# Side-chain substitutions in a nanobody against an Ancylobacter DUF1488 protein

The target was a DUF1488 family protein from Ancylobacter, or possibly one domain of it. The site lay along a helical face, bordered by a loop and the C-terminal stretch.

Target sequence: MSDHHAGRGPDDMLQRRAVRFGVRGPQDIIDCFVSWDALDQLEGGGPAVNTSDRLARFERHRPAIEAAAMAKCRVTDAQPEAILLEASDVKPGTV

Starting nanobody: QVQLVESGGGLVQAGGSLRLSCAASGYTSSIDAMGWFRQAPGKEREGVAAMITDVPITLYADSVKGRFTISRDKGKNTVYLQMDSLKPEDTATYYCAAFWVGLSYDENIQWGQGTQVTVSS

All structures and binding effects here came from computer prediction, and none was measured in a lab. Numbering is sequential along each chain and follows no antibody scheme. Target residues are labelled as such, and the rest are the binder's.

## I52→F + D106→Y

Variant I52→F + D106→Y had lower predicted affinity than the starting nanobody, which remained the working design. In CDR2, I52 had rested against target A64, A67 and A68, while D106 in CDR3 had no lasting contact. The variant could not be placed reliably, so crowding of the helix by phenylalanine is only a guess.

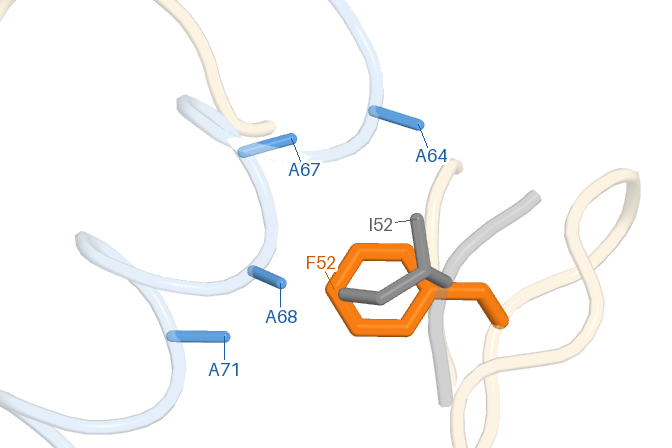
I52→F beside target A64, A67 and A68, with the old side chain gray, the new one orange and target residues blue. In every panel, a dashed line is a polar contact in that particular model; only those that persist from model to model count as bonds in the text.

## F99→L + I109→L

Per the model, F99→L + I109→L probably boosted affinity. In CDR3, F99 had leaned on target R74, whereas L99 met target A67, M70 and A71, a nonpolar patch that plausibly suited leucine. Position 109 stayed against target R74. V55 also gained target L42, and Y105 gained target M70 and C73. Both substitutions entered the working design.

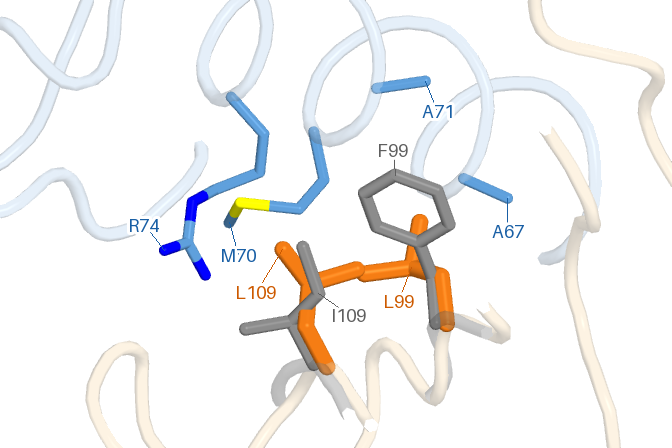
F99→L + I109→L with target A67, M70, A71 and R74.

## T58→V + L59→G

Introduced into the binder, T58→V + L59→G compromised predicted affinity. T58 had made a backbone hydrogen bond with target D89, but V58 lay against target K91 instead. Glycine gave up L59's contacts with target A68, A71, K72 and D89. Either loss could have loosened CDR2.

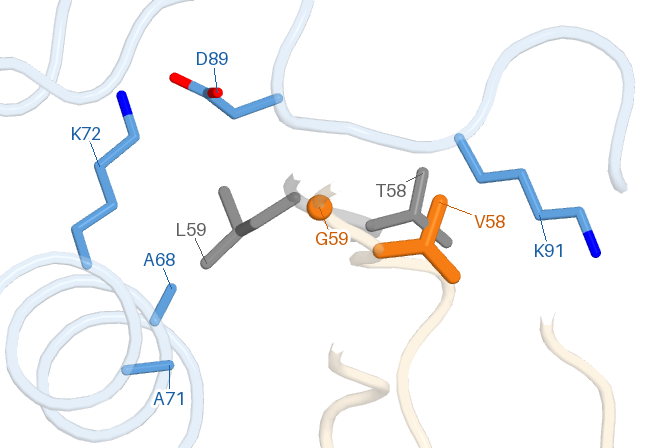
T58→V + L59→G with target A68, A71, K72, D89 and K91.

## P56→Y + Y105→S

Scoring P56→Y + Y105→S suggested poorer predicted binding. Y105 had covered target G25, P26, M70, C73 and R74, with hydrogen bonds to target R74 and D77. The small serine only grazed target R24, and the binder shifted. Y56 kept the backbone bond to target K91 and reached target V95, making the lost ring at 105 the likelier cause.

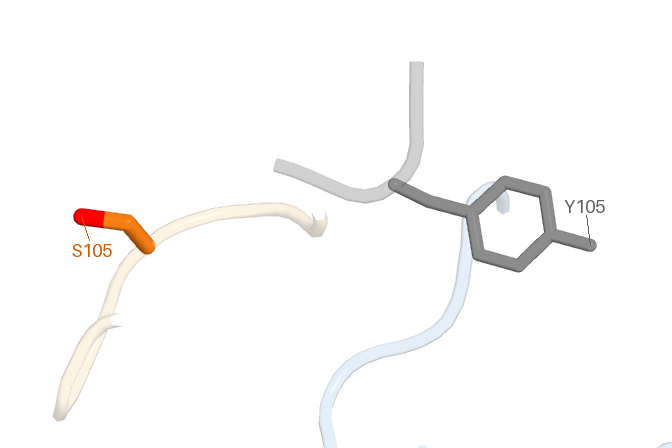
Y105→S, with the old binder laid onto the new pose and no target residue near enough to draw.

## L99→F + V101→F

For the L99→F + V101→F variant, the interface was predicted to bind worse. F99 returned to target R74, while F101 spread from valine's contact with target A67 onto target M70 and A71, taking over leucine's patch. The binder moved and lost contacts at I52, V55 and Y105, perhaps because two rings were too bulky.

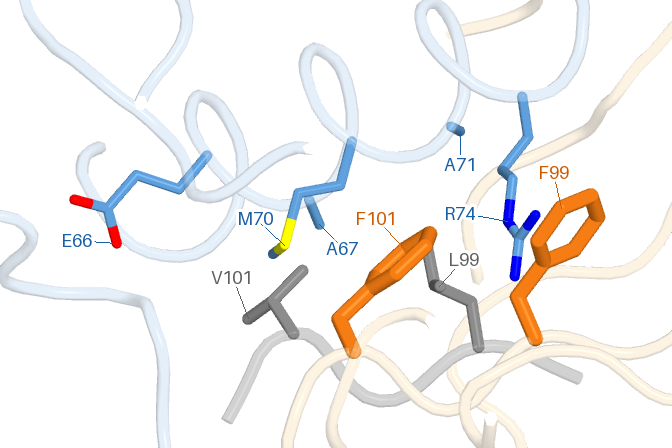
L99→F + V101→F with target E66, A67, M70, A71 and R74.

## I52→A + W100→R

Variant I52→A + W100→R had far higher predicted affinity and became the working design. Of isoleucine's partners, A52 kept only target A68, and position 100 had no stable contact before or after. P56 gained target L42 and framework S71 gained target T94, though L99 and Y105 shed some contacts. A smaller residue may have let CDR2 settle better, but neither substitution was tested alone, and the contacts hardly explain so large a gain.

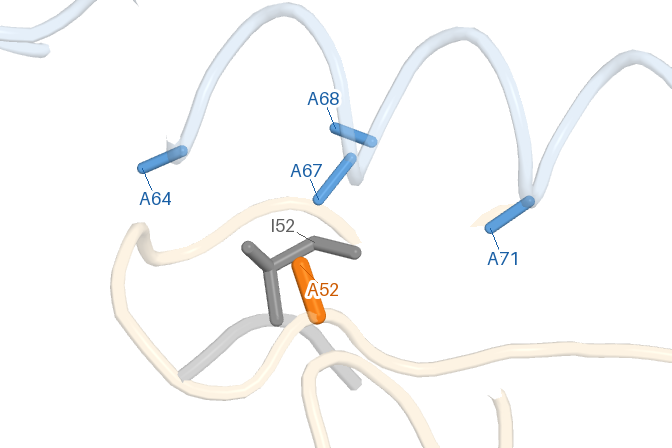
I52→A with target A64, A67, A68 and A71.

## D32→Q + V55→S

Per the model, D32→Q + V55→S probably lowered affinity sharply. D32 in CDR1 had sat against target A67, which glutamine only brushed. V55 had contacted target L42 and A64, whereas serine scarcely reached the latter. A small polar group was presumably a poor match for that nonpolar surface.

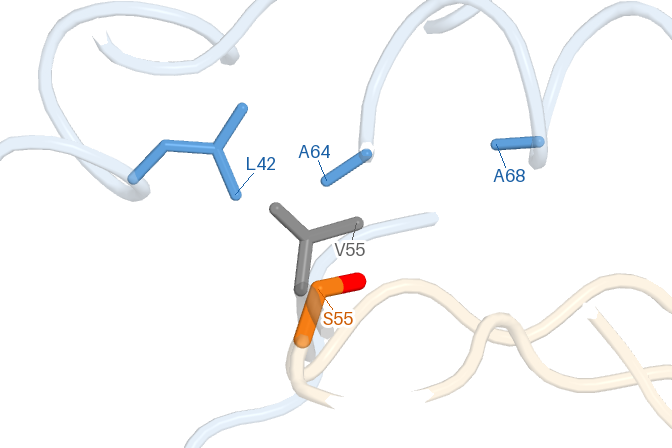
V55→S with target L42, A64 and A68.

## I57→N + L59→R

Introducing I57→N + L59→R severely compromised predicted affinity. I57 had nestled among target L42, A68, D89 and V90, and L59 against target A71, K72 and D89. No dependable binding geometry emerged, but swapping both hydrophobic side chains for polar ones plausibly undermined CDR2's grip.

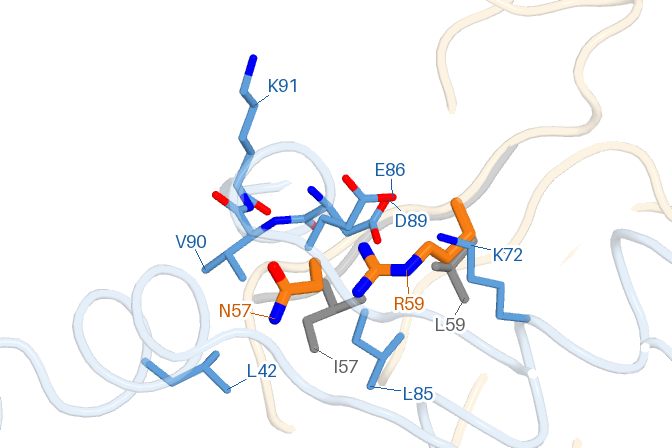
I57→N + L59→R laid onto the earlier pose, near target L42, K72, D89 and V90.

## L59→G + Y105→W

Scoring L59→G + Y105→W suggested much poorer predicted binding. Glycine kept only glancing contacts with target A68, A71 and D89. The binder shifted, and W105 left tyrosine's site between loop and helix, just skimming target R24. Both CDR2 and CDR3 appeared to lose support.

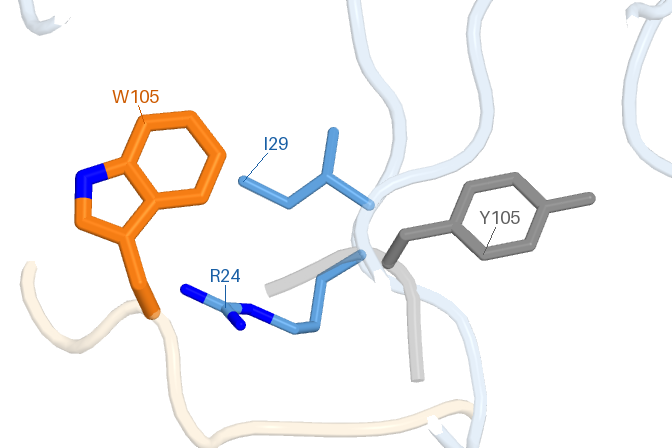
Y105→W near target R24 and I29, with the old binder laid onto the new pose.

## I57→T + N108→T

For the I57→T + N108→T variant, the modelled interface bound far worse. Threonine offered less nonpolar bulk for I57's niche by target L42 and V90, and may have been too short to replace N108's hydrogen bond to target R74. Without a trustworthy pose, both ideas remained tentative.

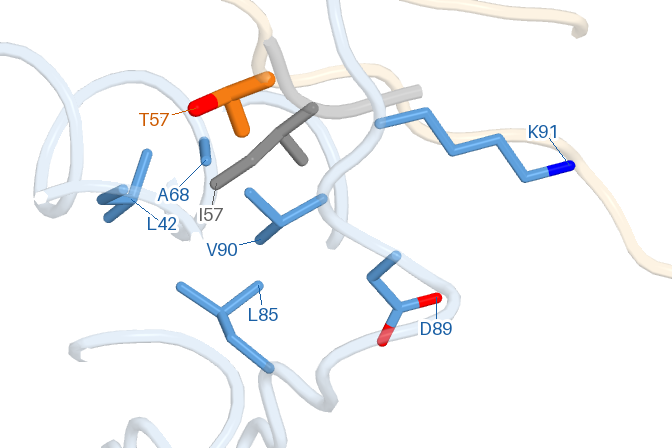
I57→T with target L42, A68, D89 and V90.

## L99→I + Y105→W

Variant L99→I + Y105→W had lower predicted affinity than the working design. I99 still met target M70 and A71, and W105 kept tyrosine's contacts while adding target C73. Only S71's contact with target T94 disappeared, so the contacts leave the decline largely unexplained.

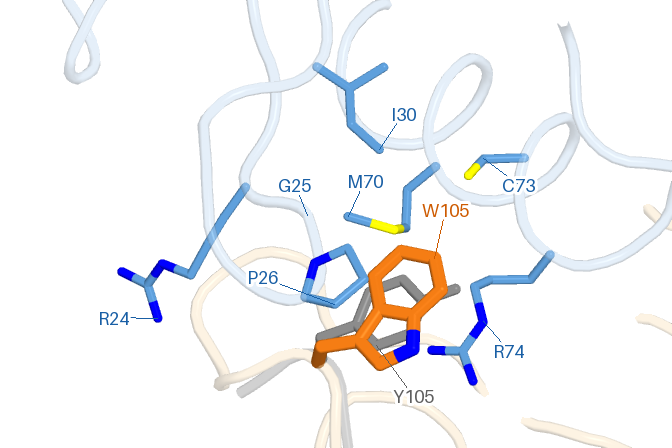
Y105→W with target G25, P26, M70, C73 and R74.

## R100→S + V101→A

Per the model, R100→S + V101→A probably left affinity about the same, and the pair was not carried forward. Position 100 still had no persistent partner, and alanine gave up V101's contacts with target A67 and M70. Neither the arginine nor the valine seemed essential.

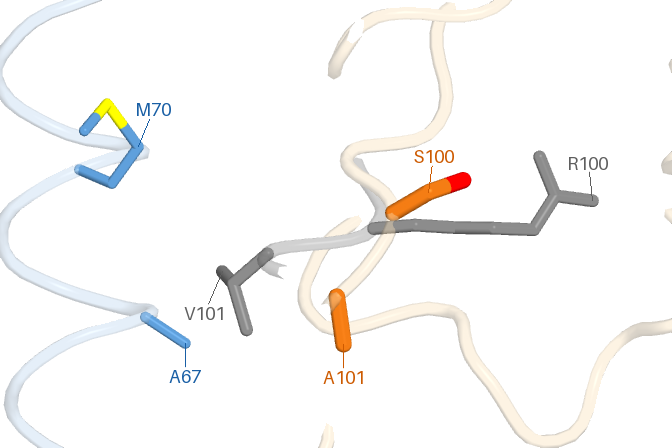
R100→S + V101→A with target A67 and M70.

## P56→V + L99→F

Introduced together, P56→V + L99→F greatly compromised predicted affinity. V56 kept the backbone bond to target K91 but left target L42 to lie against target K91 and T94. F99 traded target M70 for target R74. The binder moved, and A52 and I57 each lost packing, suggesting a poorer overall fit.

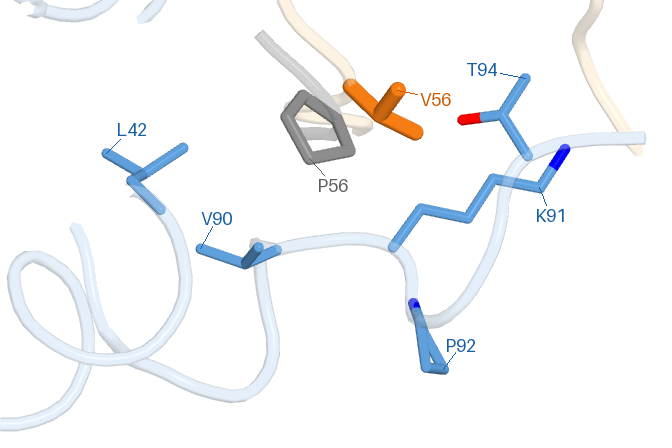
P56→V with target L42, K91 and T94.

## P56→L + L99→W

Scoring P56→L + L99→W pointed to far poorer predicted binding. L56 also kept its backbone bond and lost target L42, resting on target K91 and G93. W99 contacted target A71 and R74 but lost target M70. Like phenylalanine, it may have been too large for leucine's spot.

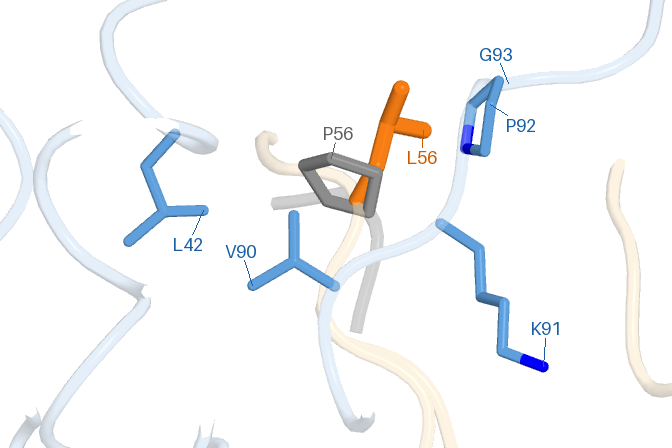
P56→L with target L42, K91 and G93.

## L59→W + Y105→M

For the L59→W + Y105→M variant, predicted binding was much worse. W59 kept target K72 but exchanged target A71 and D89 for target V75 and T76, apparently ending a bridge between the helix and the C-terminal stretch. M105 retained most of tyrosine's contacts but missed target G25.

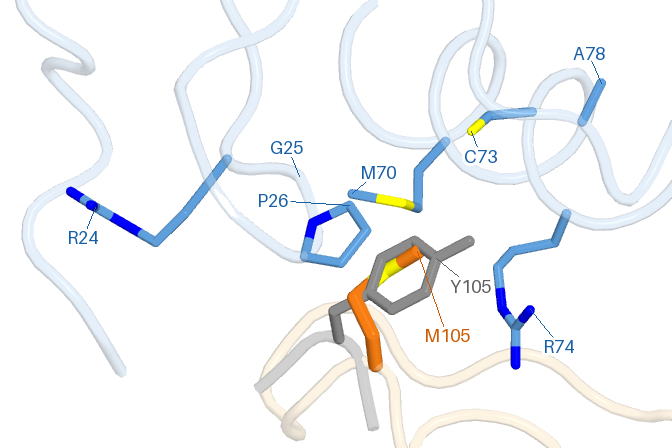
Y105→M with target G25, P26, M70 and R74.

## D32→N + P56→L

Variant D32→N + P56→L had far lower computed affinity than the working design. The neutral N32 made only faint contact with target A67. L56 again left target L42, lying along target K91, G93, T94 and V95. The added tail contacts seemingly did not compensate.

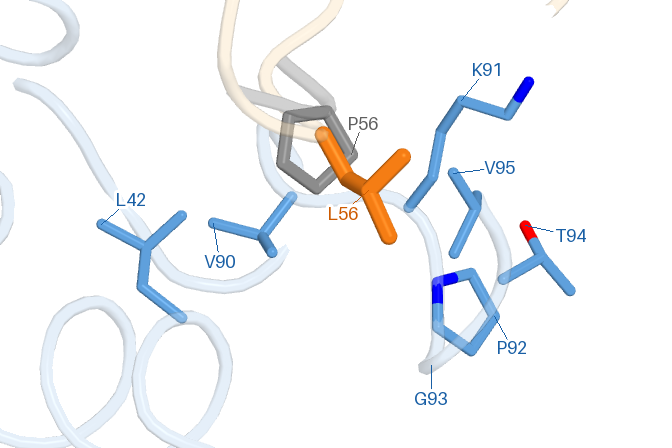
P56→L with target L42, K91, G93, T94 and V95.

## V55→Y + Y105→F

Per the model, V55→Y + Y105→F probably lowered affinity a great deal. Y55 kept target A64 but lost target L42, and A52, P56 and I57 all lost contacts too. F105 preserved tyrosine's packing and backbone bond, so disruption of CDR2 by the ring at 55 seemed the likelier cause.

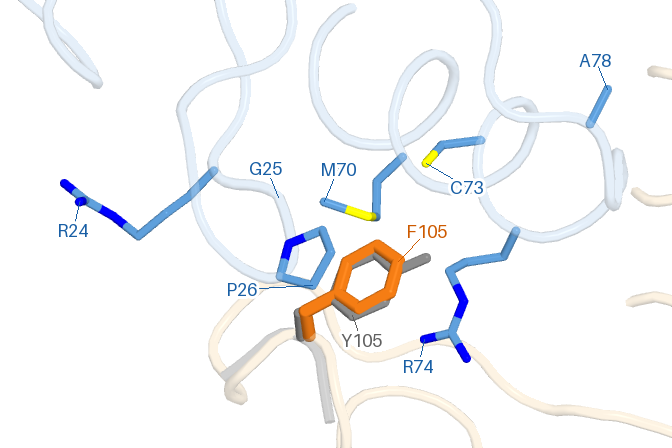
Y105→F with target G25, P26, M70, C73 and R74.

## A52→K + L109→N

Introducing A52→K + L109→N badly compromised expected affinity. A long, charged side chain replaced the methyl facing target A68, and an amide replaced the leucine against target R74. Crowding and lost nonpolar packing were plausible, but the variant's placement was too uncertain to tell.

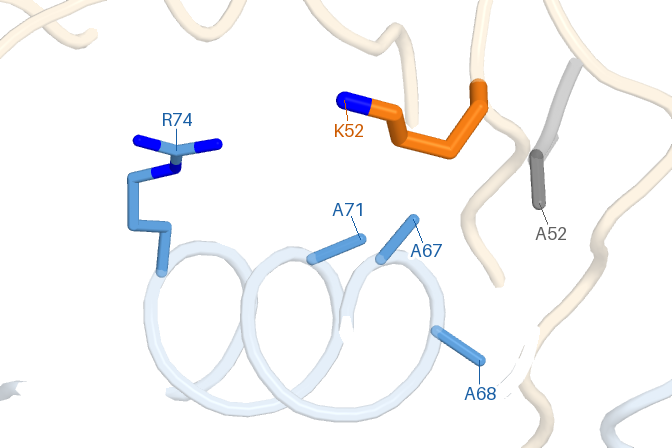
A52→K with target A67, A68, A71 and R74.

## L99→V + L109→F

Scoring L99→V + L109→F suggested much weaker predicted binding. The shorter V99 kept target M70 but swapped target A71 for target A67. F109 stayed on target R74 and added target M70. Despite new contacts elsewhere, A52 lost target A68 and I57 lost target V90, hinting that CDR2 sat less well.

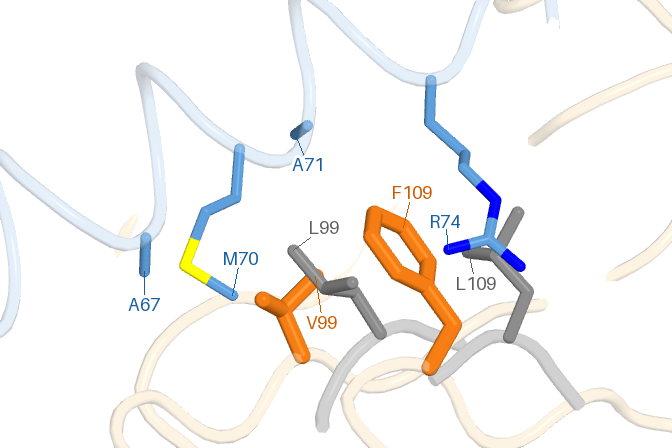
L99→V + L109→F with target A67, M70, A71 and R74.

## The resulting nanobody

The best design carried I52→A + F99→L + W100→R + I109→L. Its predicted binding was far better than the starting nanobody's, with moderate confidence in the modelled interface.

Final sequence: QVQLVESGGGLVQAGGSLRLSCAASGYTSSIDAMGWFRQAPGKEREGVAAMATDVPITLYADSVKGRFTISRDKGKNTVYLQMDSLKPEDTATYYCAALRVGLSYDENLQWGQGTQVTVSS

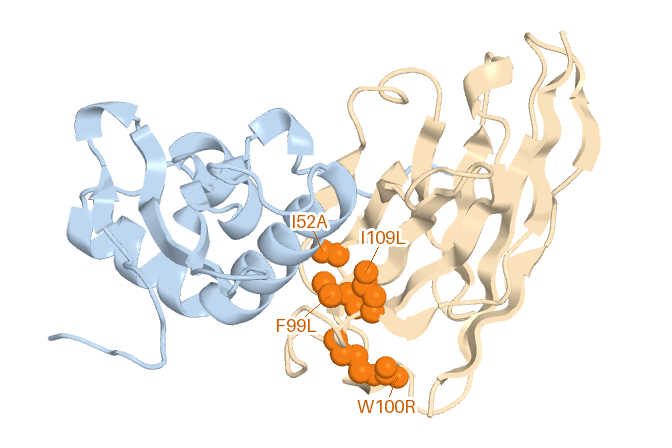
The final complex, with the target pale blue, the binder pale orange and side chains that differ from the start as orange spheres.

## What this target wants from a binder

Substitutions always came in pairs, so preferences at single positions are inferences. In CDR2, the predictions favored compact nonpolar side chains: A52 against target A68, V55 and P56 against target L42, I57 among target L42, A68 and V90, and L59 spanning target A71, K72 and D89. Backbone hydrogen bonds joined P56 to target K91 and T58 to target D89. In CDR1, designs keeping D32 by target A67 fared better than those with an amide there.

In CDR3, the predictions favored leucine at 99 on target M70 and A71, and tyrosine at 105 between the target's G25–P26 loop and its helix. Target R74 was held by framework F37, Y105, L109 and a hydrogen bond from N108. Positions 100 and 101 tolerated smaller residues.

The predictions argued against large residues at 52, polar ones at 55 and 57, rings or beta-branched residues at 99, and replacing P56, L59 or Y105. Bulkier side chains that reached new target residues tended to come with weaker predicted binding, so the preference was for a close nonpolar fit against the helix and target L42.